Scientist: The target is the cold shock-like protein CspD, with this sequence: MDIGIVKWFNNVKGFGFITSDVCEGDIFAHFSEIQAEGYRSLKVGQKVQFELVQGERGASASNITPISEKTL

The starting nanobody is: QVQLVETGGGLVQPGGSLRLSCTASGFTEPPDFMRWVRQAPGKGLEWLSGIYVEIGNKTYADSVKGRFTISRDNAKNTLYLQMNSLQPDDTAVYFCAASEFPMPRSSGSGGFKDYWGQGTQVTVSS

Structure prediction before any mutation:
């Protein structure tokens, strides 16, 4: 599991990108991988935990878990 | 009906360059992502590079970073791959692919939908 920051996310289309020190380029993030209750979306600057996957679309994130800033 | 047609393959000597083209037709809306993938003889598919069509973000596999450049001409619906410093290990069939991503609340039966071209042969040999 790795830590990243949401660079961009389009809530209507349901995808965006994460940046992380574990990957030089942008990491694709699709709403179907977000582990959250309710509407699955991310905000720019949000911290997330994820698994880096290399595949036919390049670097992508799986099991994306938002990390709340309200948690101490 | 969606159709992807690759051109620009051929025989080139080591150290040479080629530019591949992929012309897309039949899409009602532009695809979300387009990419180049290759298959060397006796091997599986290897993803090389992709571009997110709307935003223009590009991605590259480490094996081709710095040598290959992806680009797209939106007016012509044409995807390009500029391949420099080619070596014998780059010999493969090169495929163009396009993807439509499932959207939130759009369809219960939808998944990632991929469309593939027939491929173009690139041979790097002395």
């Amino acid at each position: 599991m790795d830590i990243g920051i949401v660079k961009w996310f389009n809530n209507v289309k349901g995808f965006g990108f994460i940046t992380s020190d574990v990957c030089e380029g942008d990491i694709f993030a699709h709403f179907s991988e977000i582990q959250a209750e309710g509407y699955r979306s991310l905000k720019v600057g949000q911290k997330v935990q994820f698994e880096l996957v290399q595949g036919e679309r390049g670097a992508s994130a799986s099991n994306i878990t938002p990390i709340s800033e309200k948690t101490l | 009906q969606v159709q992807l047609v690759e051109t620009g393959g051929g025989l080139v000597q080591p150290g040479g360059s080629l530019r591949l083209s992929c012309t897309a037709s039949g899409f009602t809306e532009p695809p979300d992502f387009m990419r180049w993938v290759r298959q060397a003889p006796g091997k599986g598919l290897e993803w090389l590079s992709g571009i997110y069509v709307e935003i223009g973000n590009k991605t590259y596999a480490d094996s081709v970073k710095g040598r290959f450049t992806i680009s797209r001409d939106n007016a012509k619906n044409t995807l390009y791959l500029q391949m420099n410093s080619l070596q014998p290990d780059d010999t493969a069939v090169y495929f163009c692919a396009a993807s439509e991503f499932p959207m939130p609340r759009s369809s219960g039966s939808g998944g990632f939908k991929d469309y593939w071209g027939q491929g173009t042969q690139v041979t790097v040999s002395s």

Colleague: All the structures and effects we discuss come from computation, and none is measured in an experiment.

Scientist: The first design is D to G at position 32, in CDR1, numbering sequentially along each chain. That aspartate forms a salt bridge with the target's K13. What happens?

Colleague: It scores far below the starting sequence, which remains the parent sequence, and the complex cannot be modelled with confidence. Glycine removes the charge and loosens the backbone, so either the lost bridge or a floppier loop could be responsible.

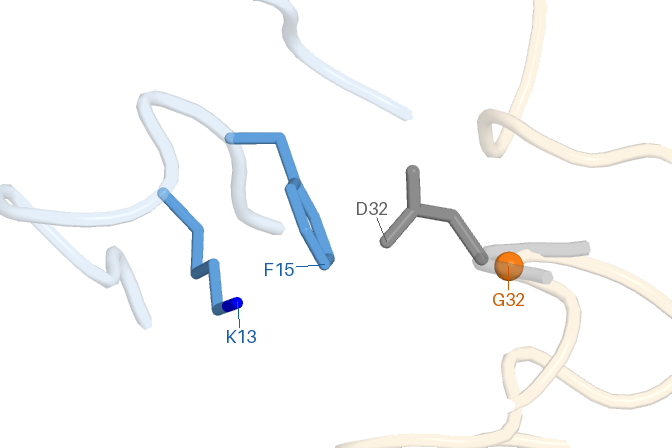
D to G at position 32, with the old side chain gray, the new residue orange, and target K13 and F15 blue. Each close-up shows one of several predicted models, with close polar atoms joined by dashes; a bond that most other predictions lack is treated as absent in the text.

Scientist: In CDR2, Y52 rests against the target's F17 and F28. What about Y to R at position 52?

Colleague: That is computed to be highly unfavorable, and no reliable binding arrangement emerges. A flexible, charged side chain is probably a poor replacement for a ring lying against two phenylalanines.

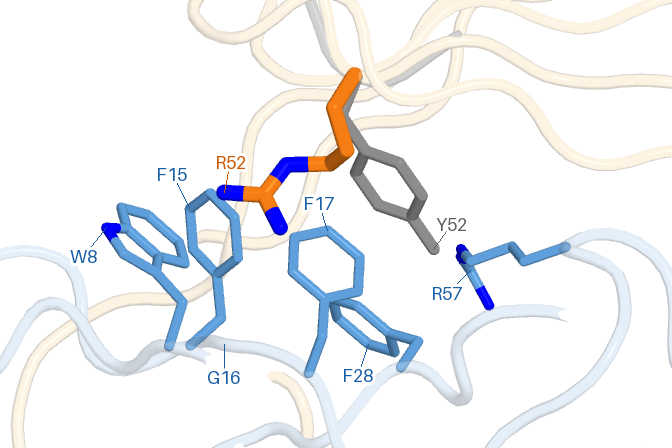
Y to R at position 52, overlaid on the parent's pose, near target F17, F28 and R57.

Scientist: Next is S to E at position 99, in CDR3, where the serine only grazes the target's R57.

Colleague: Predicted binding is improved, and E99 joins the parent sequence. Glutamate reaches R57 and forms a salt bridge, which seems to outweigh sitting near the target's negatively charged E56. The binder's D114 also ceases to lie close to E56, which may relieve some repulsion.

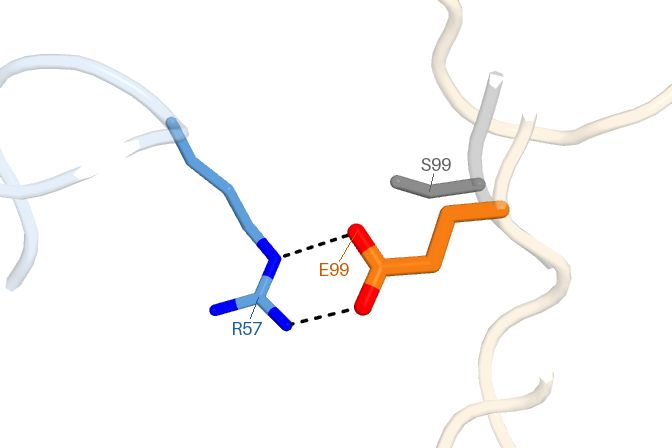
S to E at position 99, beside target R57.

Scientist: I55, in CDR2, touches the target's W8 and F17. How does I to Y at position 55 fare?

Colleague: It scores above the parent sequence and is carried forward. The tyrosine lies against the target's W8 and F15. Its broad, flat ring plausibly suits this aromatic surface better than a branched aliphatic side chain does.

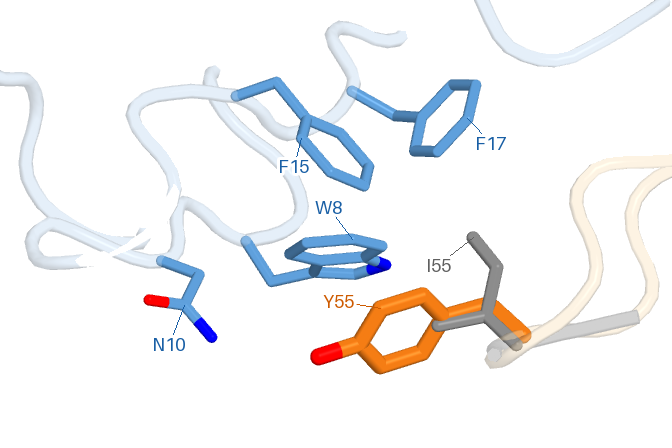
I to Y at position 55, with target W8, N10, F15 and F17.

Scientist: P104, in CDR3, nestles against the target's G14, F31 and Y39. What does P to G at position 104 do?

Colleague: Predicted binding is sharply reduced, and the nanobody's placement becomes uncertain. Proline supplies both a compact nonpolar surface and a constrained backbone. Glycine offers neither, and either loss could matter.

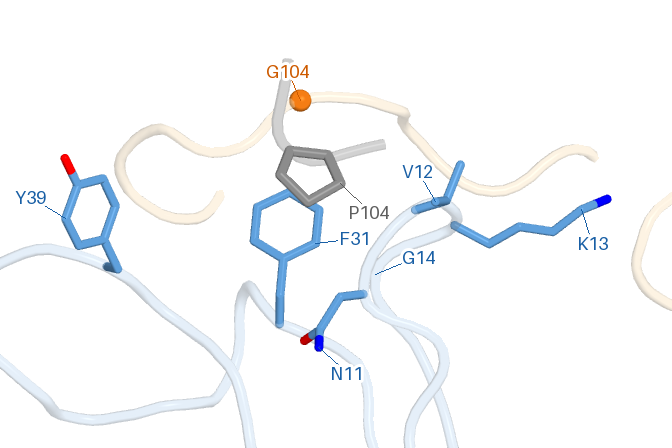
P to G at position 104, near target G14, F31 and Y39.

Scientist: And E to L at position 99, where the glutamate pairs with the target's R57?

Colleague: This substitution is computed to be unfavorable, so E99 stays. Leucine still touches R57 but cannot form a salt bridge. Together with the serine result, that suggests the position benefits from negative charge more than from contact alone.

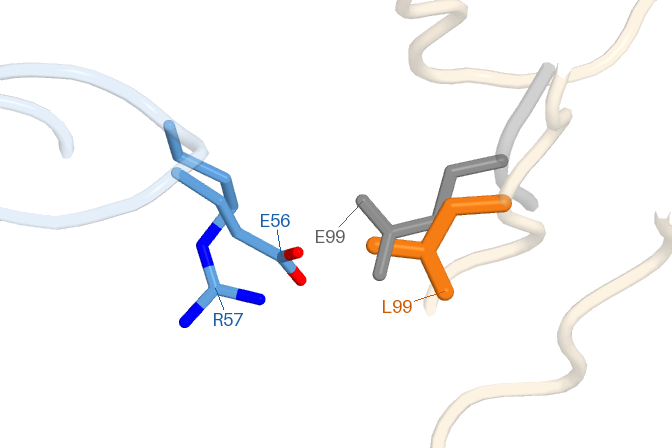
E to L at position 99, with target E56 and R57.

Scientist: Take P to I at position 104, again replacing the proline that meets the target's G14, F31 and Y39.

Colleague: The design scores far below the parent sequence. Isoleucine keeps G14 and F31 but loses Y39, while the binder's M103 gains contact with the target's V12. Being nonpolar is apparently not enough at this position.

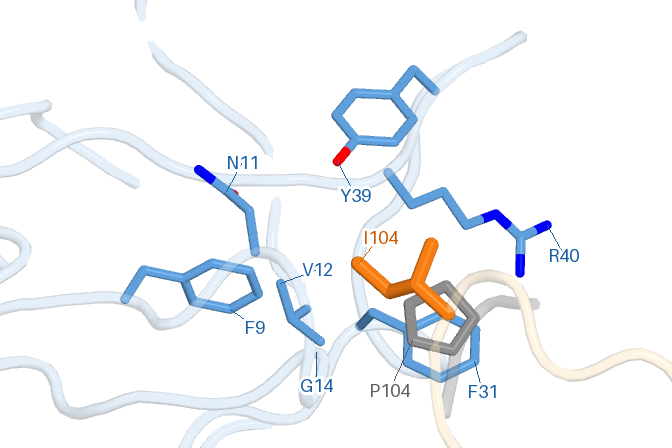
P to I at position 104, among target V12, G14, F31 and Y39.

Scientist: The binder's Y55 currently leans on the target's W8 and F15. What follows from Y to P at position 55?

Colleague: Predicted binding is reduced, and the tyrosine is retained. Proline makes no consistent contact with the target, although the neighboring binder residue E54 now meets W8. That contact probably cannot make up for the missing aromatic ring.

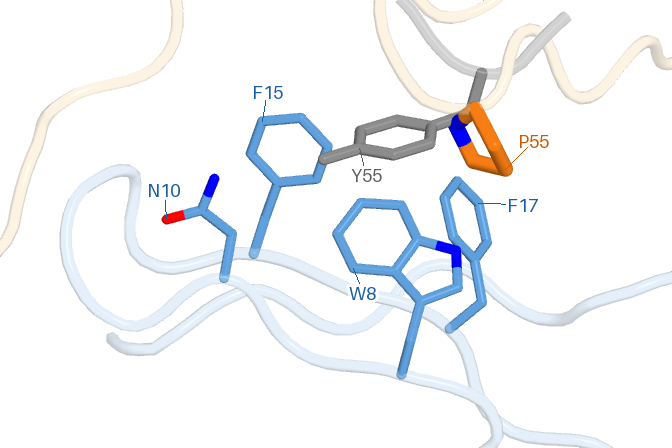
Y to P at position 55, with target W8, N10, F15 and F17.

Scientist: What about P to F at position 104, putting an aromatic ring where proline contacts the target's G14, F31 and Y39?

Colleague: It is computed to be strongly unfavorable. Despite its size, phenylalanine only brushes F31. Other contacts shift too: binder Y55 trades target F15 for F17 and a hydrogen bond to K7, binder M103 picks up target V12, and binder N57 loses its hydrogen bond to target D26. The ring may fit poorly enough to disturb the wider interface.

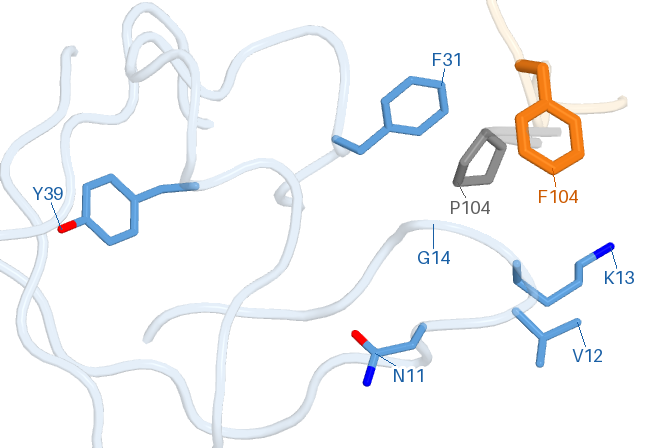
P to F at position 104, near target V12, G14, F31 and Y39.

Scientist: P to T at position 104 offers those same three target residues something nearer proline's size. How does it score?

Colleague: Far below the parent sequence. Threonine makes only a glancing contact with the target's F31, and the binder's M103 comes away from the target's K13. Similar size does not seem to reproduce the way proline holds this stretch of loop.

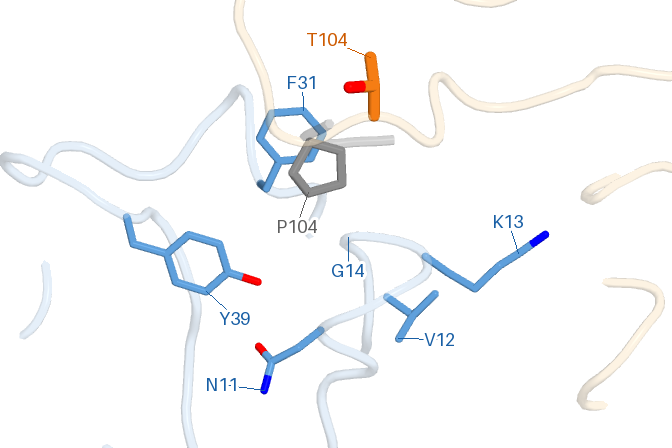
P to T at position 104, with target K13, G14, F31 and Y39.

Scientist: In CDR1, F33 lies against the target's E56 and R57. What is the effect of F to Y at position 33?

Colleague: It is computed to be favorable, and the parent sequence now carries Y33 alongside Y55 and E99. The ring keeps both contacts, and a hydrogen bond forms to the backbone of target E56. The added hydroxyl is the likely source of the gain, supplying a polar anchor without sacrificing packing.

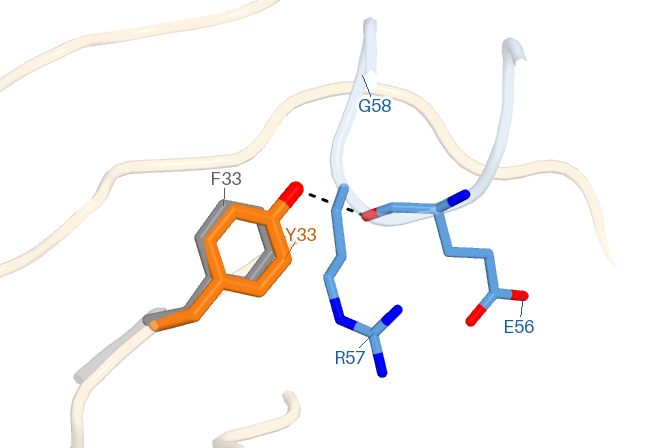
F to Y at position 33, beside target E56, R57 and G58.

Scientist: Then Y to N at position 33, replacing the tyrosine that touches the target's E56 and R57 and makes that backbone hydrogen bond?

Colleague: Predicted binding is greatly reduced, with no dependable model of the complex. Asparagine can form hydrogen bonds, but it is probably too short to reach the same partner, and it lacks the ring that phenylalanine and tyrosine share.

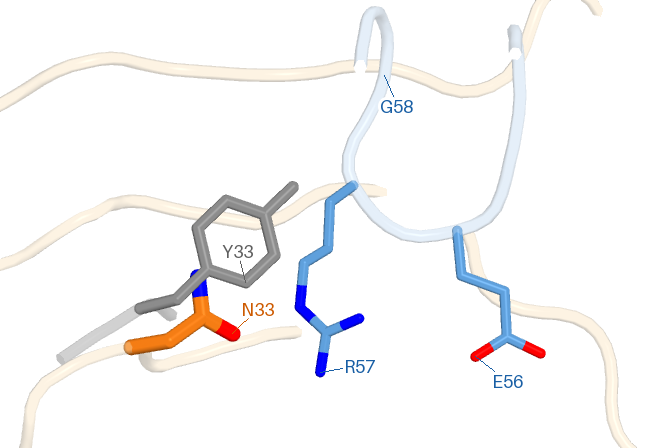
Y to N at position 33, beside target E56, R57 and G58.

Scientist: P to M at position 104 puts a flexible side chain in proline's place against the target's G14, F31 and Y39. What is the result?

Colleague: It scores far below the parent sequence. Methionine touches the target's N11, G14, F31, R40 and S41, and the binder's M103 adds target V12, so a wider reach is no guarantee of a better design. Like isoleucine, phenylalanine and threonine, it misses Y39. That contact, proline's backbone constraint, or both may be what counts.

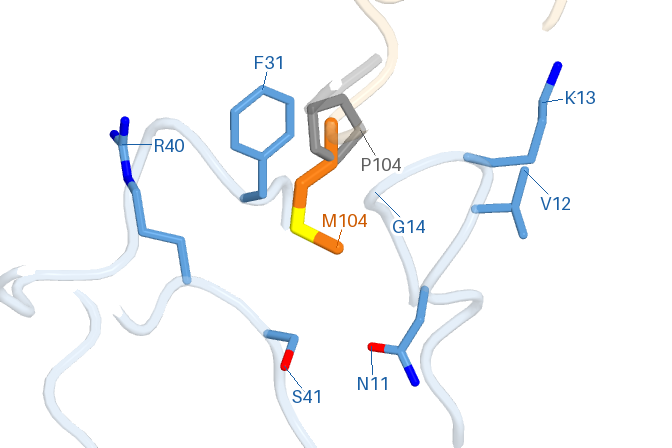
P to M at position 104, among target N11, G14, F31, R40 and S41.

Scientist: Y to P at position 55 comes up again, now in the parent sequence containing Y33, where Y55 contacts just the target's W8. How does it do here?

Colleague: The substitution is computed to be unfavorable. This time proline does meet the target's W8 and F17, as isoleucine does in the starting design. Both rank below tyrosine, which suggests that an aromatic partner for W8 matters more than simply touching it.

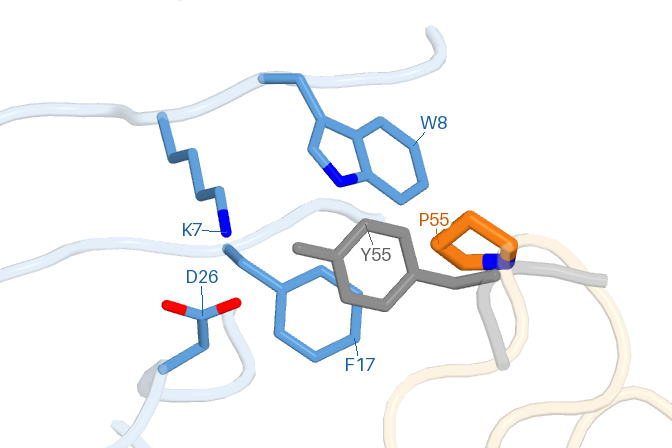
Y to P at position 55, with target K7, W8, F17 and D26.

Scientist: F101, in CDR3, sits against the target's F15 and F28. What about F to E at position 101?

Colleague: Predicted binding is much reduced, and how the two proteins would meet is left unclear. A carboxylate is costly to pull out of water, and two phenylalanines offer it no compensating charge, which probably explains the drop.

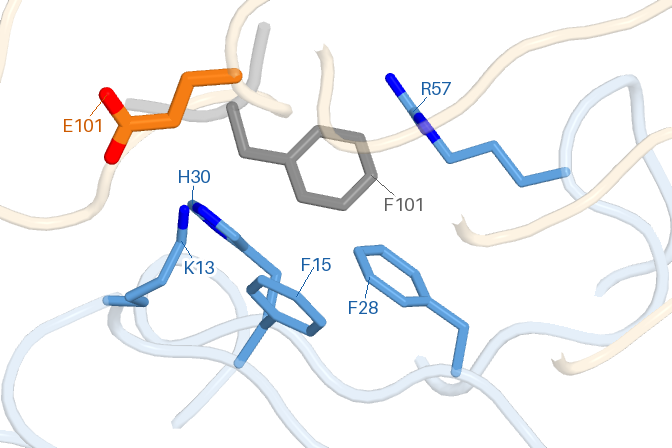
F to E at position 101, overlaid on the parent's pose, near target F15, F28 and H30.

Scientist: And F to M at position 101, exchanging the ring beside target F15 and F28 for a nonpolar chain?

Colleague: That design also scores far below the parent sequence, so F101 stays. Methionine keeps both contacts and adds the target's H30, so the contacts alone do not explain the loss. One possibility is that this site needs a rigid ring against the target's rings.

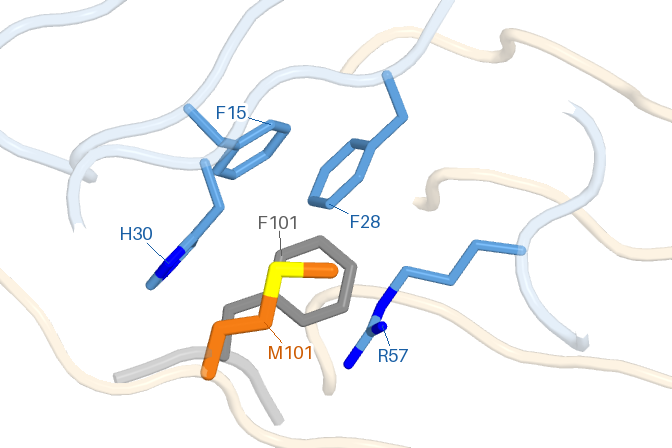
F to M at position 101, with target F15, F28, H30 and R57.

Scientist: In the current parent sequence, Y52 contacts the target's F17 and F28 and hydrogen bonds to the backbone of target R57. What does Y to F at position 52 do?

Colleague: Predicted binding is essentially unchanged, and the parent sequence keeps Y52. Phenylalanine preserves both ring contacts and gives up the hydrogen bond. The hydroxyl thus appears to contribute little here, unlike the one at binder position 33.

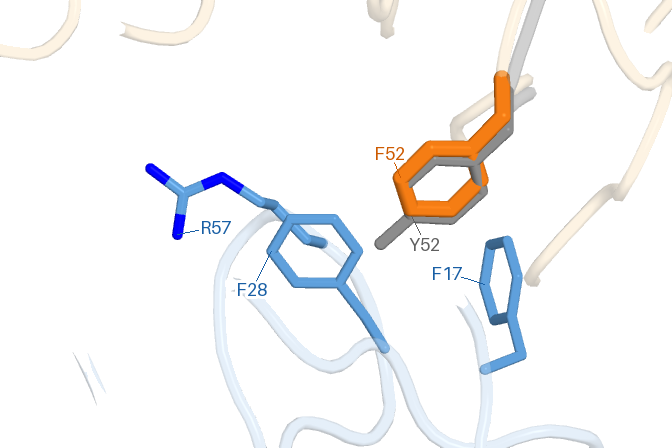
Y to F at position 52, with target F17, F28 and R57.

Scientist: How about Y to E at position 52, replacing that same tyrosine against target F17, F28 and the R57 backbone?

Colleague: It is computed to be very unfavorable, and the nanobody has no trustworthy placement on the target. Side chains of either charge fare badly here while phenylalanine is tolerated, pointing to the uncharged aromatic ring as the important feature.

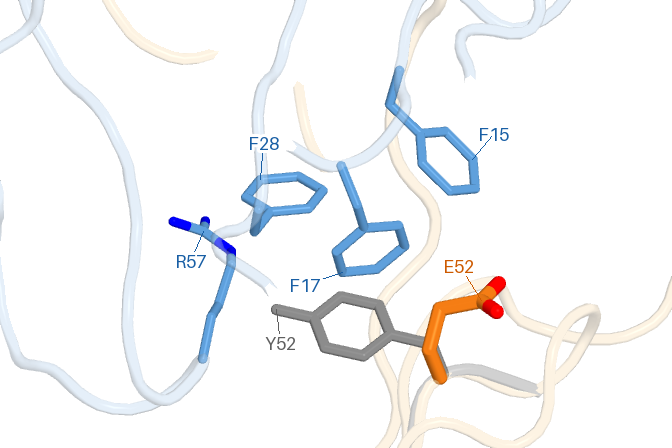
Y to E at position 52, overlaid on the parent's pose, near target F15, F17, F28 and R57.

Scientist: Which design comes out best overall?

Colleague: The one combining S to E at position 99, I to Y at position 55 and F to Y at position 33. It scores far above the starting nanobody, and its interface is predicted with confidence. Its sequence is: QVQLVETGGGLVQPGGSLRLSCTASGFTEPPDYMRWVRQAPGKGLEWLSGIYVEYGNKTYADSVKGRFTISRDNAKNTLYLQMNSLQPDDTAVYFCAAEEFPMPRSSGSGGFKDYWGQGTQVTVSS

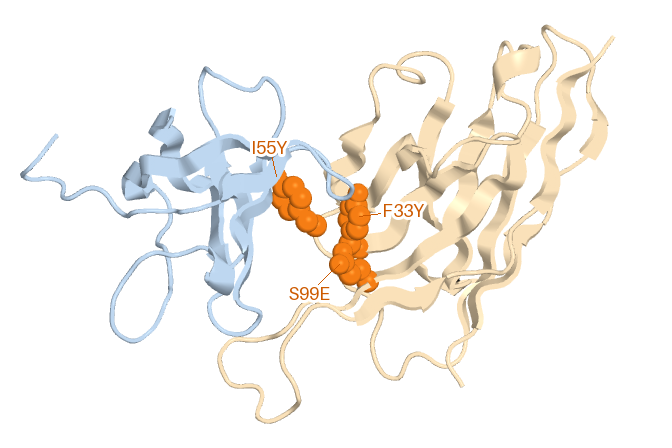
The whole final complex, with the target pale blue, the binder pale orange, and the side chains that differ from the start as orange spheres.

Scientist: So what does this target want from a binder?

Colleague: The predictions favor aromatic rings against its exposed aromatic strands: phenylalanine at binder position 101 for target F15 and F28, tyrosine or phenylalanine at 52 for target F17 and F28, and tyrosine at 55 for target W8. They strongly favor proline at 104, against target G14, F31 and Y39, over every replacement tried.

At the target's charged loops, they favor matched polar partners: aspartate at binder position 32 for K13, glutamate at 99 for R57, and tyrosine at 33 to lie along E56 and R57 while hydrogen bonding to the E56 backbone. The binder's R35 and W47 also engage E56 in the model, though no substitution tests them.

The predictions argue against putting charges at binder positions 52 and 101, removing the acidic side chains at 32 and 99, or giving up the rings at 33, 55 and 101. They also caution against choosing a side chain just because it reaches more of the target, as methionine does at 101 and 104.